User: Which surface of the toxin HigB-2, from an Omnitrophica bacterium, does this nanobody cover?

Target: MQFIETTVFTKLICELLSEKEYWGLQTALAGNPKAGDLIPGGRGLRKIRWRSGKKGKGKSGGIRVIYYCFSTERLYMIYAYEKSKQGDLTKHQLKVLSAYVVKGVL

Starting nanobody: QVQLVESGGGLVQPGGSLRLSCAASRSISDMLSVGWYRQAPGKERESVASHLFGGTTIYADSVKGRFTISRDNAKNTVYLQMNSLKPEDTAVYYCTTEEAGVRGASWGQGTQVTVSS

Predicted structure:
Amino acid sequence: MQFIETTVFTKLICELLSEKEYWGLQTALAGNPKAGDLIPGGRGLRKIRWRSGKKGKGKSGGIRVIYYCFSTERLYMIYAYEKSKQGDLTKHQLKVLSAYVVKGVL
Amino acid sequence: QVQLVESGGGLVQPGGSLRLSCAASRSISDMLSVGWYRQAPGKERESVASHLFGGTTIYADSVKGRFTISRDNAKNTVYLQMNSLKPEDTAVYYCTTEEAGVRGASWGQGTQVTVSS
């Protein structure tokens, strides 16, 4: 399984997850690349929920990871954000992020 | 490619402040990241500060609490406020942007910052 990260994803995931937590996410996606839900209007982008222990004492924060399943052996890790800061991506945000897929930069 | 022009560098004493500006040739509002890197003589270029899509800011540990990145989308300009400057901050500072759907980052030509007593 190949995980290809955007530079923005790499910076965000280091802030949001420990190395162990990110390995857990990668392991889960390696076992089921389509575990994340397709985002309506996302042009194939998927959203998966993950738990982060970095946010708080006694309660873990939830994050959302946005990725694209190119094949069963290649995933593109596009974006990540905290649930507490944002619920769903807007249509405009999805359009911007989907440019990684539509324009073929991946 | 977006064109980026840095300004505001110069010579300053330790403990001083500088504000770097980076003018972009077009809109930066939908850039996935805008940021600042620096390169000291004999060292590899390193990330200093980034302002990411969605509003997150990220700083190198060596500059946290001293440097602040900001942007003015109406003016297509990115700023780096540098306070409590140290000799270790001496470097060429580069503005950079990344766009979704564009391979690679765009870079300015850099501005020299020298912190010396």
């Amino acid at each position: 399984m190949q995980f290809i990260e955007t530079t923005v994803f790499t910076k965000l995931i280091c802030e949001l997850l420990s190395e162990k937590e990110y390995w857990g996410l990668q392991t889960a996606l390696a076992g089921n690349p389509k575990a994340g839900d397709l985002i309506p209007g996302g042009r194939g982008l998927r959203k998966i929920r993950w738990r982060s222990g970095k946010k708080g004492k006694g309660k873990s924060g939830g994050i959302r990871v946005i990725y694209y399943c190119f094949s069963t052996e290649r995933l593109y890790m596009i974006y990540a954000y905290e649930k507490s800061k944002q619920g769903d991506l807007t249509k405009h945000q999805l359009k911007v992020l989907s440019a990684y897929v539509v324009k073929g930069v991946l | 490619q977006v064109q980026l022009v840095e300004s505001g560098g110069g010579l300053v004493q330790p403990g001083g402040s500088l504000r770097l500006s980076c003018a972009a040739s077009r809109s930066i509002s939908d850039m996935l990241s805008v940021g600042w890197y620096r390169q000291a003589p004999g060292k590899e270029r390193e990330s200093v500060a980034s302002h990411l899509f969605g509003g997150t800011t990220i700083y190198a540990d060596s500059v946290k609490g001293r440097f602040t990145i900001s942007r003015d989308n109406a003016k297509n300009t990115v700023y780096l406020q540098m306070n409590s400057l140290k000799p270790e901050d001496t470097a060429v500072y580069y503005c950079t942007t990344e766009e979704a759907g564009v391979r690679g980052a765009s870079w300015g030509q850099g501005t020299q910052v020298t912190v010396s007593s």

Advisor: It covers two target helices, one carrying T7, K11, L12 and E15, the other H92, V96 and Y100, along with Y79 on a strand. Nanobody numbering is sequential. All structures and outcomes here are model predictions, so experiments might show something different.

User: What does G101->F do in the binder's CDR3?

Advisor: Predicted affinity decreases. Glycine only grazes the target, while phenylalanine rests against target A99 and K103. The added contact doesn't explain the loss, though the loop may miss glycine's flexibility.

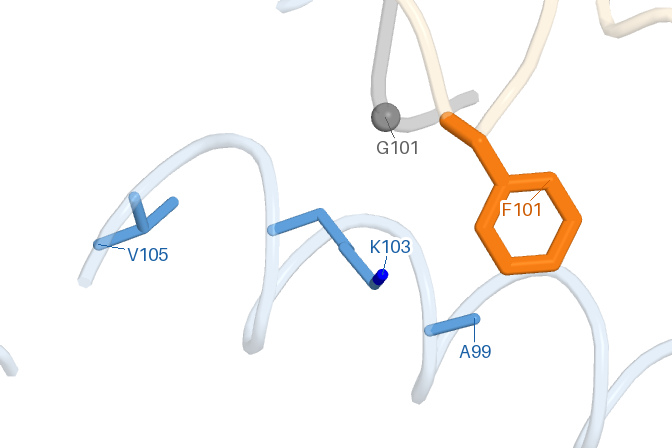
G101->F near target A99, K103 and V105, with the old side chain gray, the new one orange and target residues blue. Throughout, dashed lines are the polar contacts of just the one model drawn; the description keeps to bonds found in a majority of the models.

User: And S50->Q + A100->D + R103->G?

Advisor: This underperforms badly in silico, with no reliable binding pose. Originally S50, in CDR2, hydrogen-bonds to target K11, and in CDR3, A100 lies against target Y100 while R103 brushes target V105. No single mutation can be blamed.

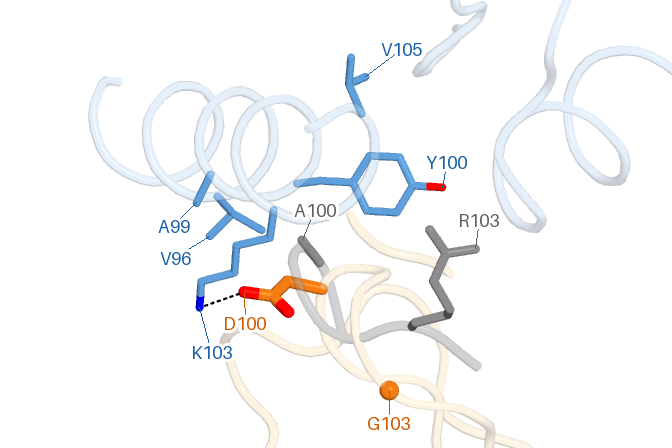
A100->D and R103->G near target Y100 and V105.

User: What about F53->L + I58->L + A105->L?

Advisor: The modelled interface improves greatly, making this the best design so far. In CDR2, L53 keeps phenylalanine's backbone hydrogen bond to target Y79 and its packing against Y79, Q93, V96 and L97, while L58 still covers target K11 and E15. In CDR3, L105 reaches target T7, where alanine had no steady contact. Framework Y37 also gains a hydrogen bond to target K11. The extra coverage may help, but the three mutations share the credit.

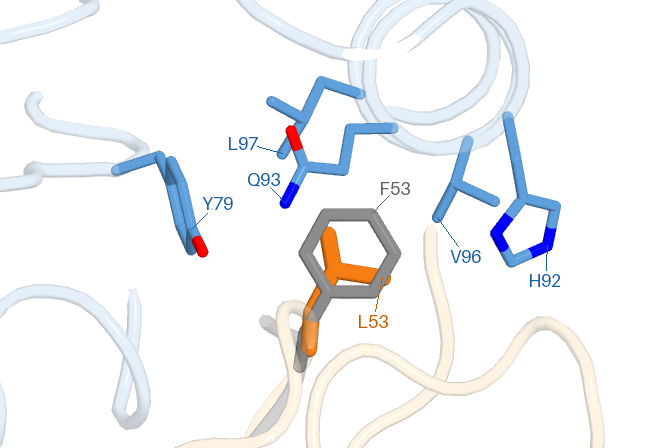
F53->L among target Y79, Q93, V96 and L97.

User: Starting from that design, how does L53->H fare?

Advisor: It is expected to reduce affinity sharply. Histidine retains the backbone bond but loses packing against target Y79 and L97. A polar ring probably suits this largely hydrophobic pocket poorly.

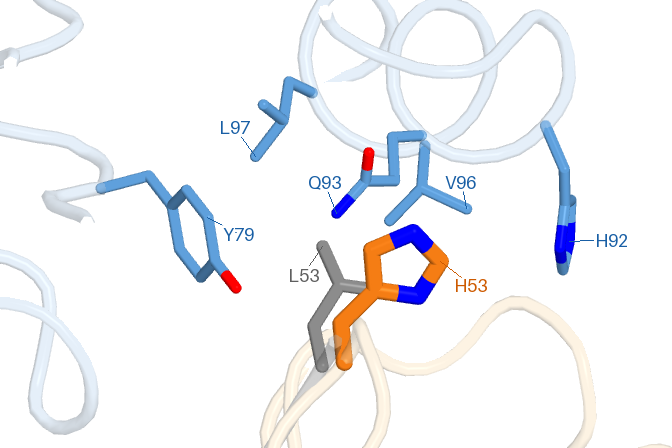
L53->H beside target Y79, V96 and L97.

User: And next door, G54->A?

Advisor: Predicted affinity is about the same, so glycine stays. Alanine packs against target Y79, which glycine only skims, and takes over the backbone bond from L53. Meanwhile binder L52 and T56 lose contact with target K11 and L12 respectively, so gains and losses may cancel.

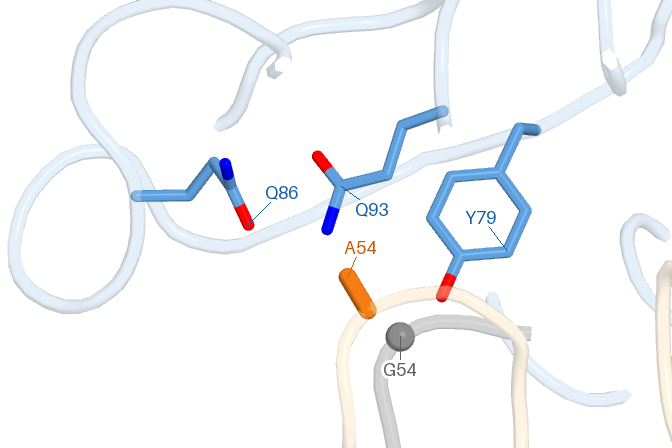
G54->A near target Y79 and Q93.

User: What happens with L53->V + G101->E + L105->S?

Advisor: The modelled interface deteriorates. The shorter valine adds a backbone bond to target Q93 but no longer reaches L97. Serine gives up target T7, and glutamate finds no steady partner. Lost nonpolar contact plausibly outweighs a new salt bridge between binder D30 and target K95.

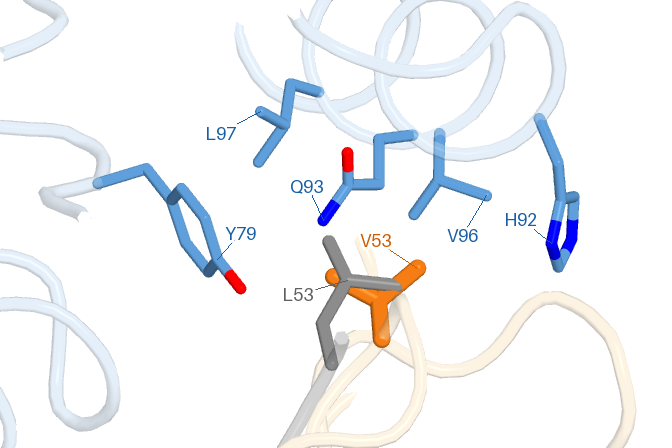
L53->V near target Y79, Q93 and L97.

User: How about L32->G + G101->M + R103->F?

Advisor: This performs much like the best design so far in silico and is not kept. F103 trades arginine's hydrogen bond to target Y76 for packing against I4, T6, Y76 and Y100, and M101 meets target K103. In CDR1, however, glycine loses leucine's packing against target V8, which may offset those gains.

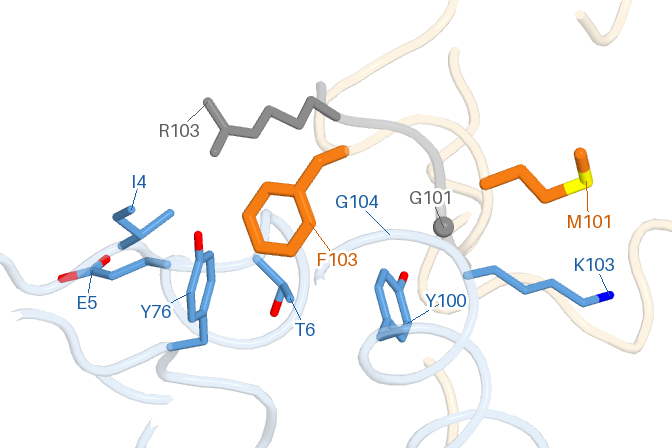
R103->F and G101->M near target I4, T6, Y76, Y100 and K103.

User: What does E98->P do in CDR3?

Advisor: Predicted affinity falls steeply. Glutamate lies against target T6 and T7 and hydrogen-bonds to the backbone of T7 and V8. Proline instead touches target Y100. Backbone NH groups are exposed at the start of a helix, so a carboxylate probably caps them in a way proline cannot.

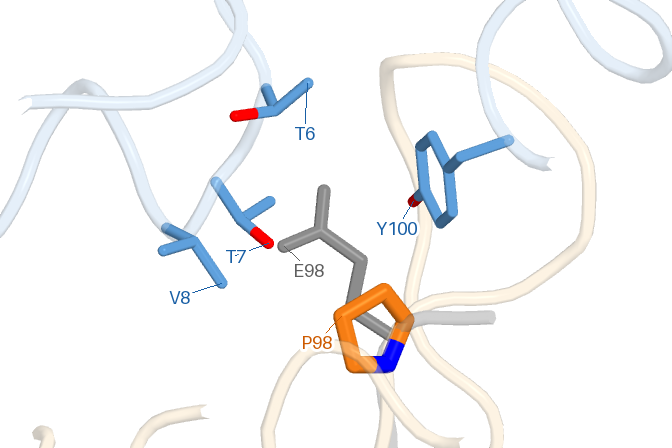
E98->P near target T6, T7, V8 and Y100.

User: And T56->S + L58->K + L105->F?

Advisor: The design underperforms severely in silico, and its pose is uncertain. The replaced residues cover target L12, K11, E15 and T7. A lysine beside target K11 could be repelled, but this round doesn't isolate that effect.

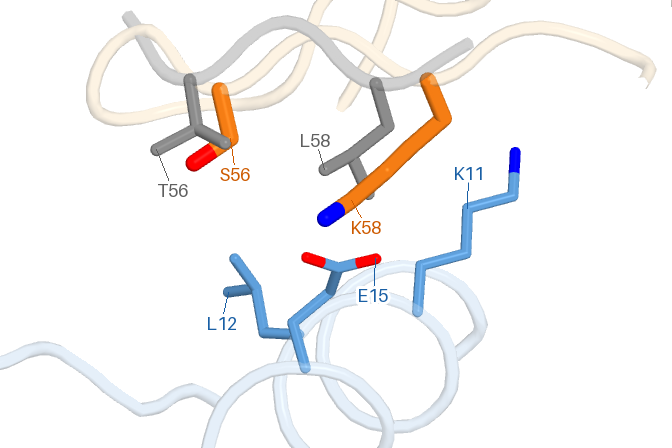
L58->K and T56->S near target K11, L12 and E15.

User: What of T56->V + A100->H + L105->T?

Advisor: The modelled interface deteriorates markedly. V56 still touches target L12, and H100 extends alanine's contact with target Y100 to A99 and K103. But T105 hardly reaches target T7, and binder Y37 loses its bond to target K11. Those losses may matter more than histidine's reach.

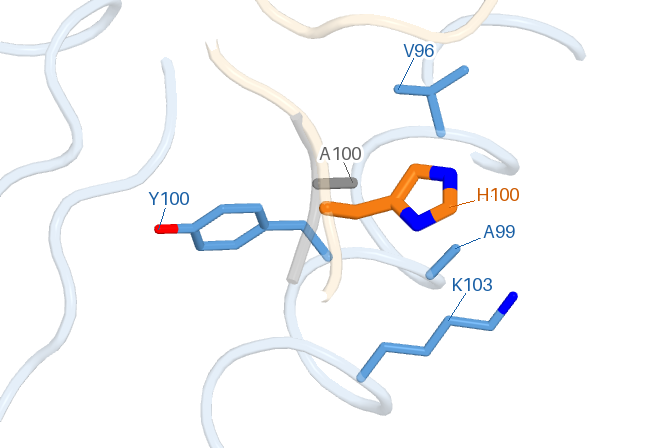
A100->H near target A99, Y100 and K103.

User: And A100->V alone?

Advisor: It is expected to reduce affinity. Valine also adds target A99 and K103 to the Y100 contact, so missing contacts aren't the explanation. A branched side chain may fit awkwardly against this helix.

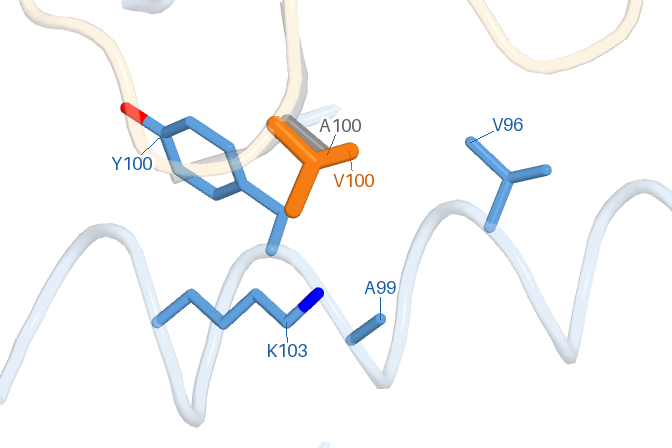
A100->V beside target A99, Y100 and K103.

User: What about L105->K?

Advisor: Predicted affinity drops substantially. Leucine's packing against target T7 gives way to a positive charge near target K11, and binder Y37 loses its bond to that lysine. Repulsion is a likely contributor.

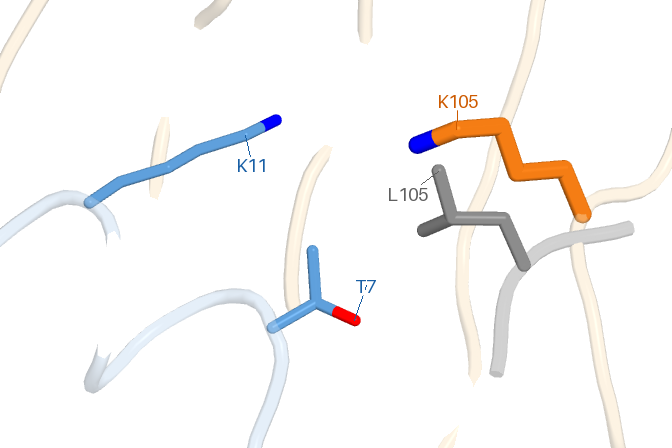
L105->K near target T7 and K11.

User: How does V34->T in CDR1 do?

Advisor: It outperforms the best design so far in silico and is carried forward. Neither side chain steadily touches the target, so the effect is presumably indirect. Framework S47 gains a hydrogen bond to target K11, and binder L32 contacts target Y100 while A100 loses that contact.

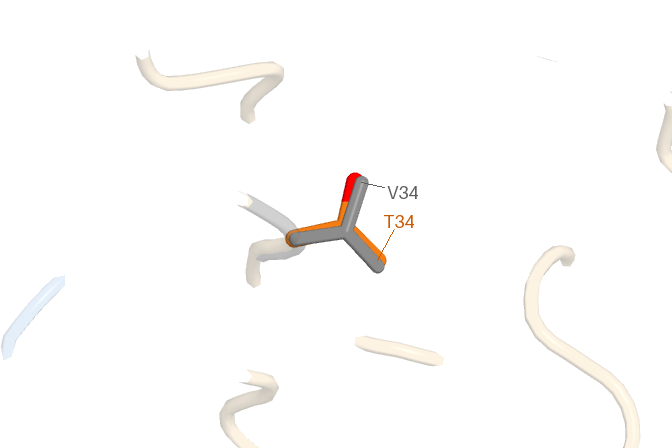
V34->T, with no target residue close enough to be drawn.

User: With T34 in place, what does L105->Q do?

Advisor: The modelled interface deteriorates considerably. Glutamine still touches target T7, but binder S47 loses its bond to target K11 and E98 its packing against target T6. Reaching T7 seems insufficient, and leucine's nonpolar character or shape probably matters too.

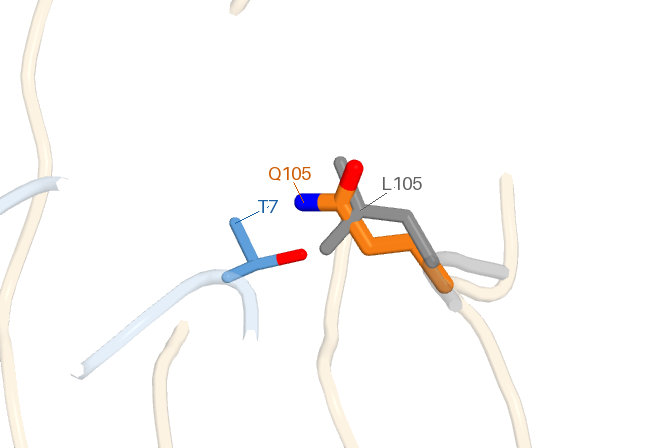
L105->Q beside target T7.

User: And S29->R + D30->A + L32->A, all in CDR1?

Advisor: Predicted affinity increases, and all three are kept. Arginine preserves serine's backbone bond to target H92 and adds another hydrogen bond and packing there. Position 30 only grazes the target either way. A32 still touches target V8 and Y100 but releases V96, which binder L53 picks up. The fuller H92 contact may help, though it isn't tested alone.

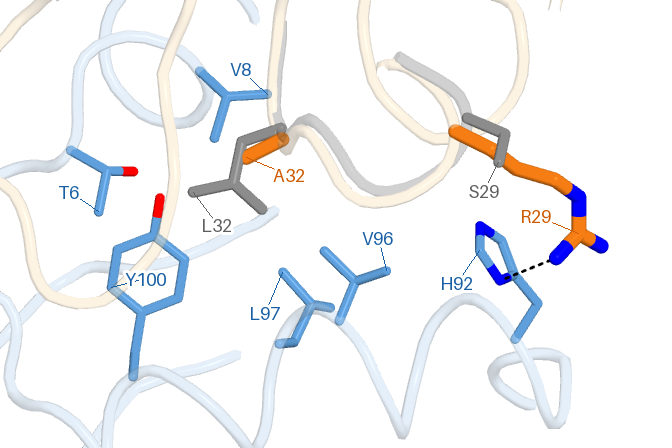
L32->A and S29->R near target V8, H92, V96 and Y100.

User: What follows from R29->S + E98->Q + A100->G?

Advisor: This is expected to reduce affinity greatly. Serine retains only the backbone bond to target H92. Glutamine still bonds to target T7 but loses T6 and V8, and glycine barely meets A99, Y100 and K103, where alanine packs. All three sites thin out, so each may contribute.

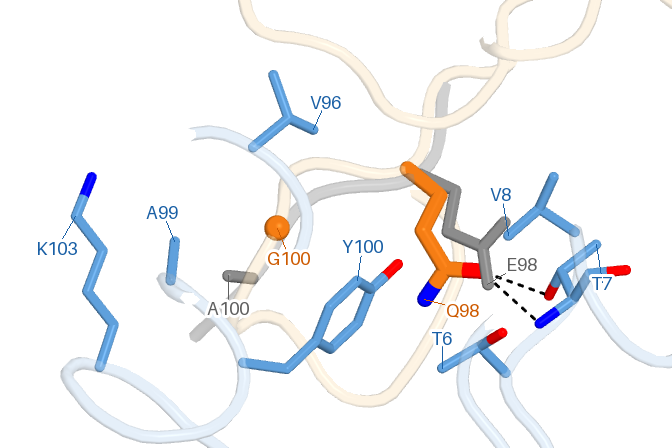
E98->Q and A100->G near target T7, V8, A99 and Y100.

User: How about S50->T + A100->V + L105->E?

Advisor: It underperforms heavily in silico, yielding no trustworthy pose. The mutations alter a hydrogen-bond partner of target K11 and the packing against target Y100 and T7. V100 is already unfavorable alone, and E105 resembles the other unfavorable polar replacements of leucine, but their shares are unknown.

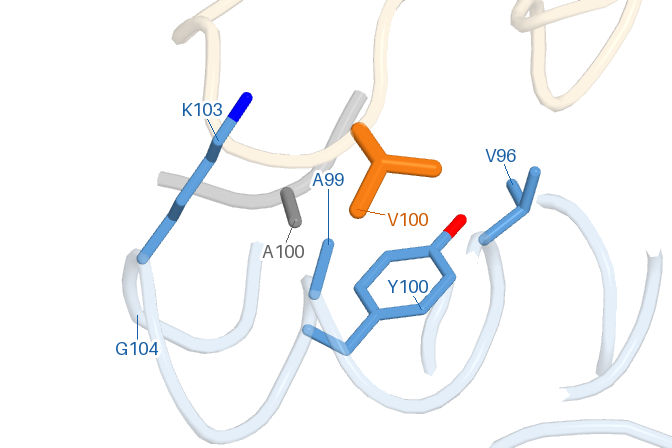
A100->V near target A99, Y100 and K103.

User: And L53->F + A100->P + G101->I?

Advisor: The modelled interface deteriorates drastically, with no dependable pose. Beforehand, L53 fills the pocket by target Y79, A100 lies along target A99, Y100 and K103, and G101 shares a backbone hydrogen bond with target G104. Phenylalanine is accommodated in the starting design, so a stiffened CDR3 is a plausible but unproven cause.

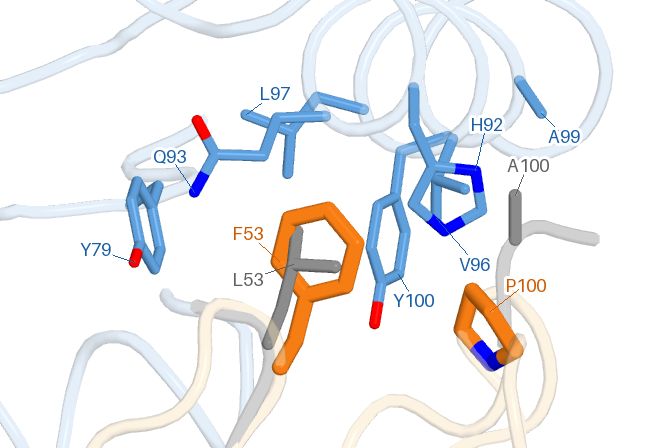
L53->F and A100->P near target Y79, L97, A99 and Y100.

User: Which design is best overall?

Advisor: The one combining S29->R + D30->A + L32->A + V34->T + F53->L + I58->L + A105->L. It far outperforms the start in silico, and its interface is confidently predicted.

Final nanobody: QVQLVESGGGLVQPGGSLRLSCAASRSIRAMASTGWYRQAPGKERESVASHLLGGTTLYADSVKGRFTISRDNAKNTVYLQMNSLKPEDTAVYYCTTEEAGVRGLSWGQGTQVTVSS

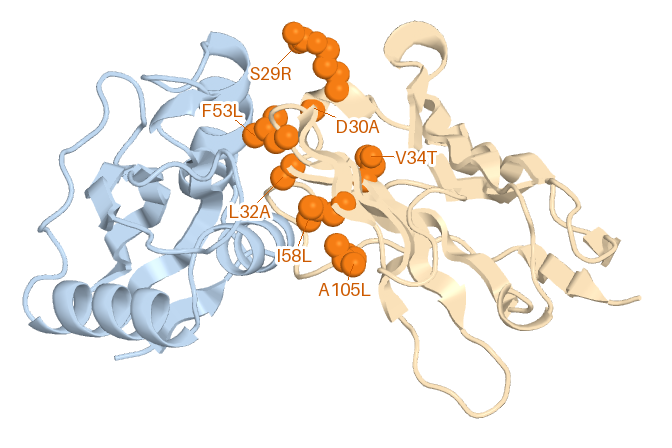
The final complex, with the target pale blue, the binder pale orange and side chains that differ from the start as orange spheres.

User: So what does this target want from a binder?

Advisor: At the target's first helix, the predictions favor glutamate at binder position 98 to bond with the backbone of T7 and V8, and leucine at 105 against T7. Target K11 takes hydrogen bonds from the neutral polar binder residues Y37, S47 and S50, while L52, T56 and L58 cover the patch around target L12.

At the other helix, they favor leucine at 53, reaching target Y79 and L97, and small residues at 100 and 101, namely alanine and glycine. Arginine at 29 against target H92 and alanine at 32 against V8 and Y100 are favored as part of a group, and threonine at 34 appears to help indirectly.

The predictions disfavor positive charge near target K11, polar side chains at binder position 105, histidine at 53 and proline at 98. Extra bulk at 100 or 101 brings no predicted gain, even when it adds contacts.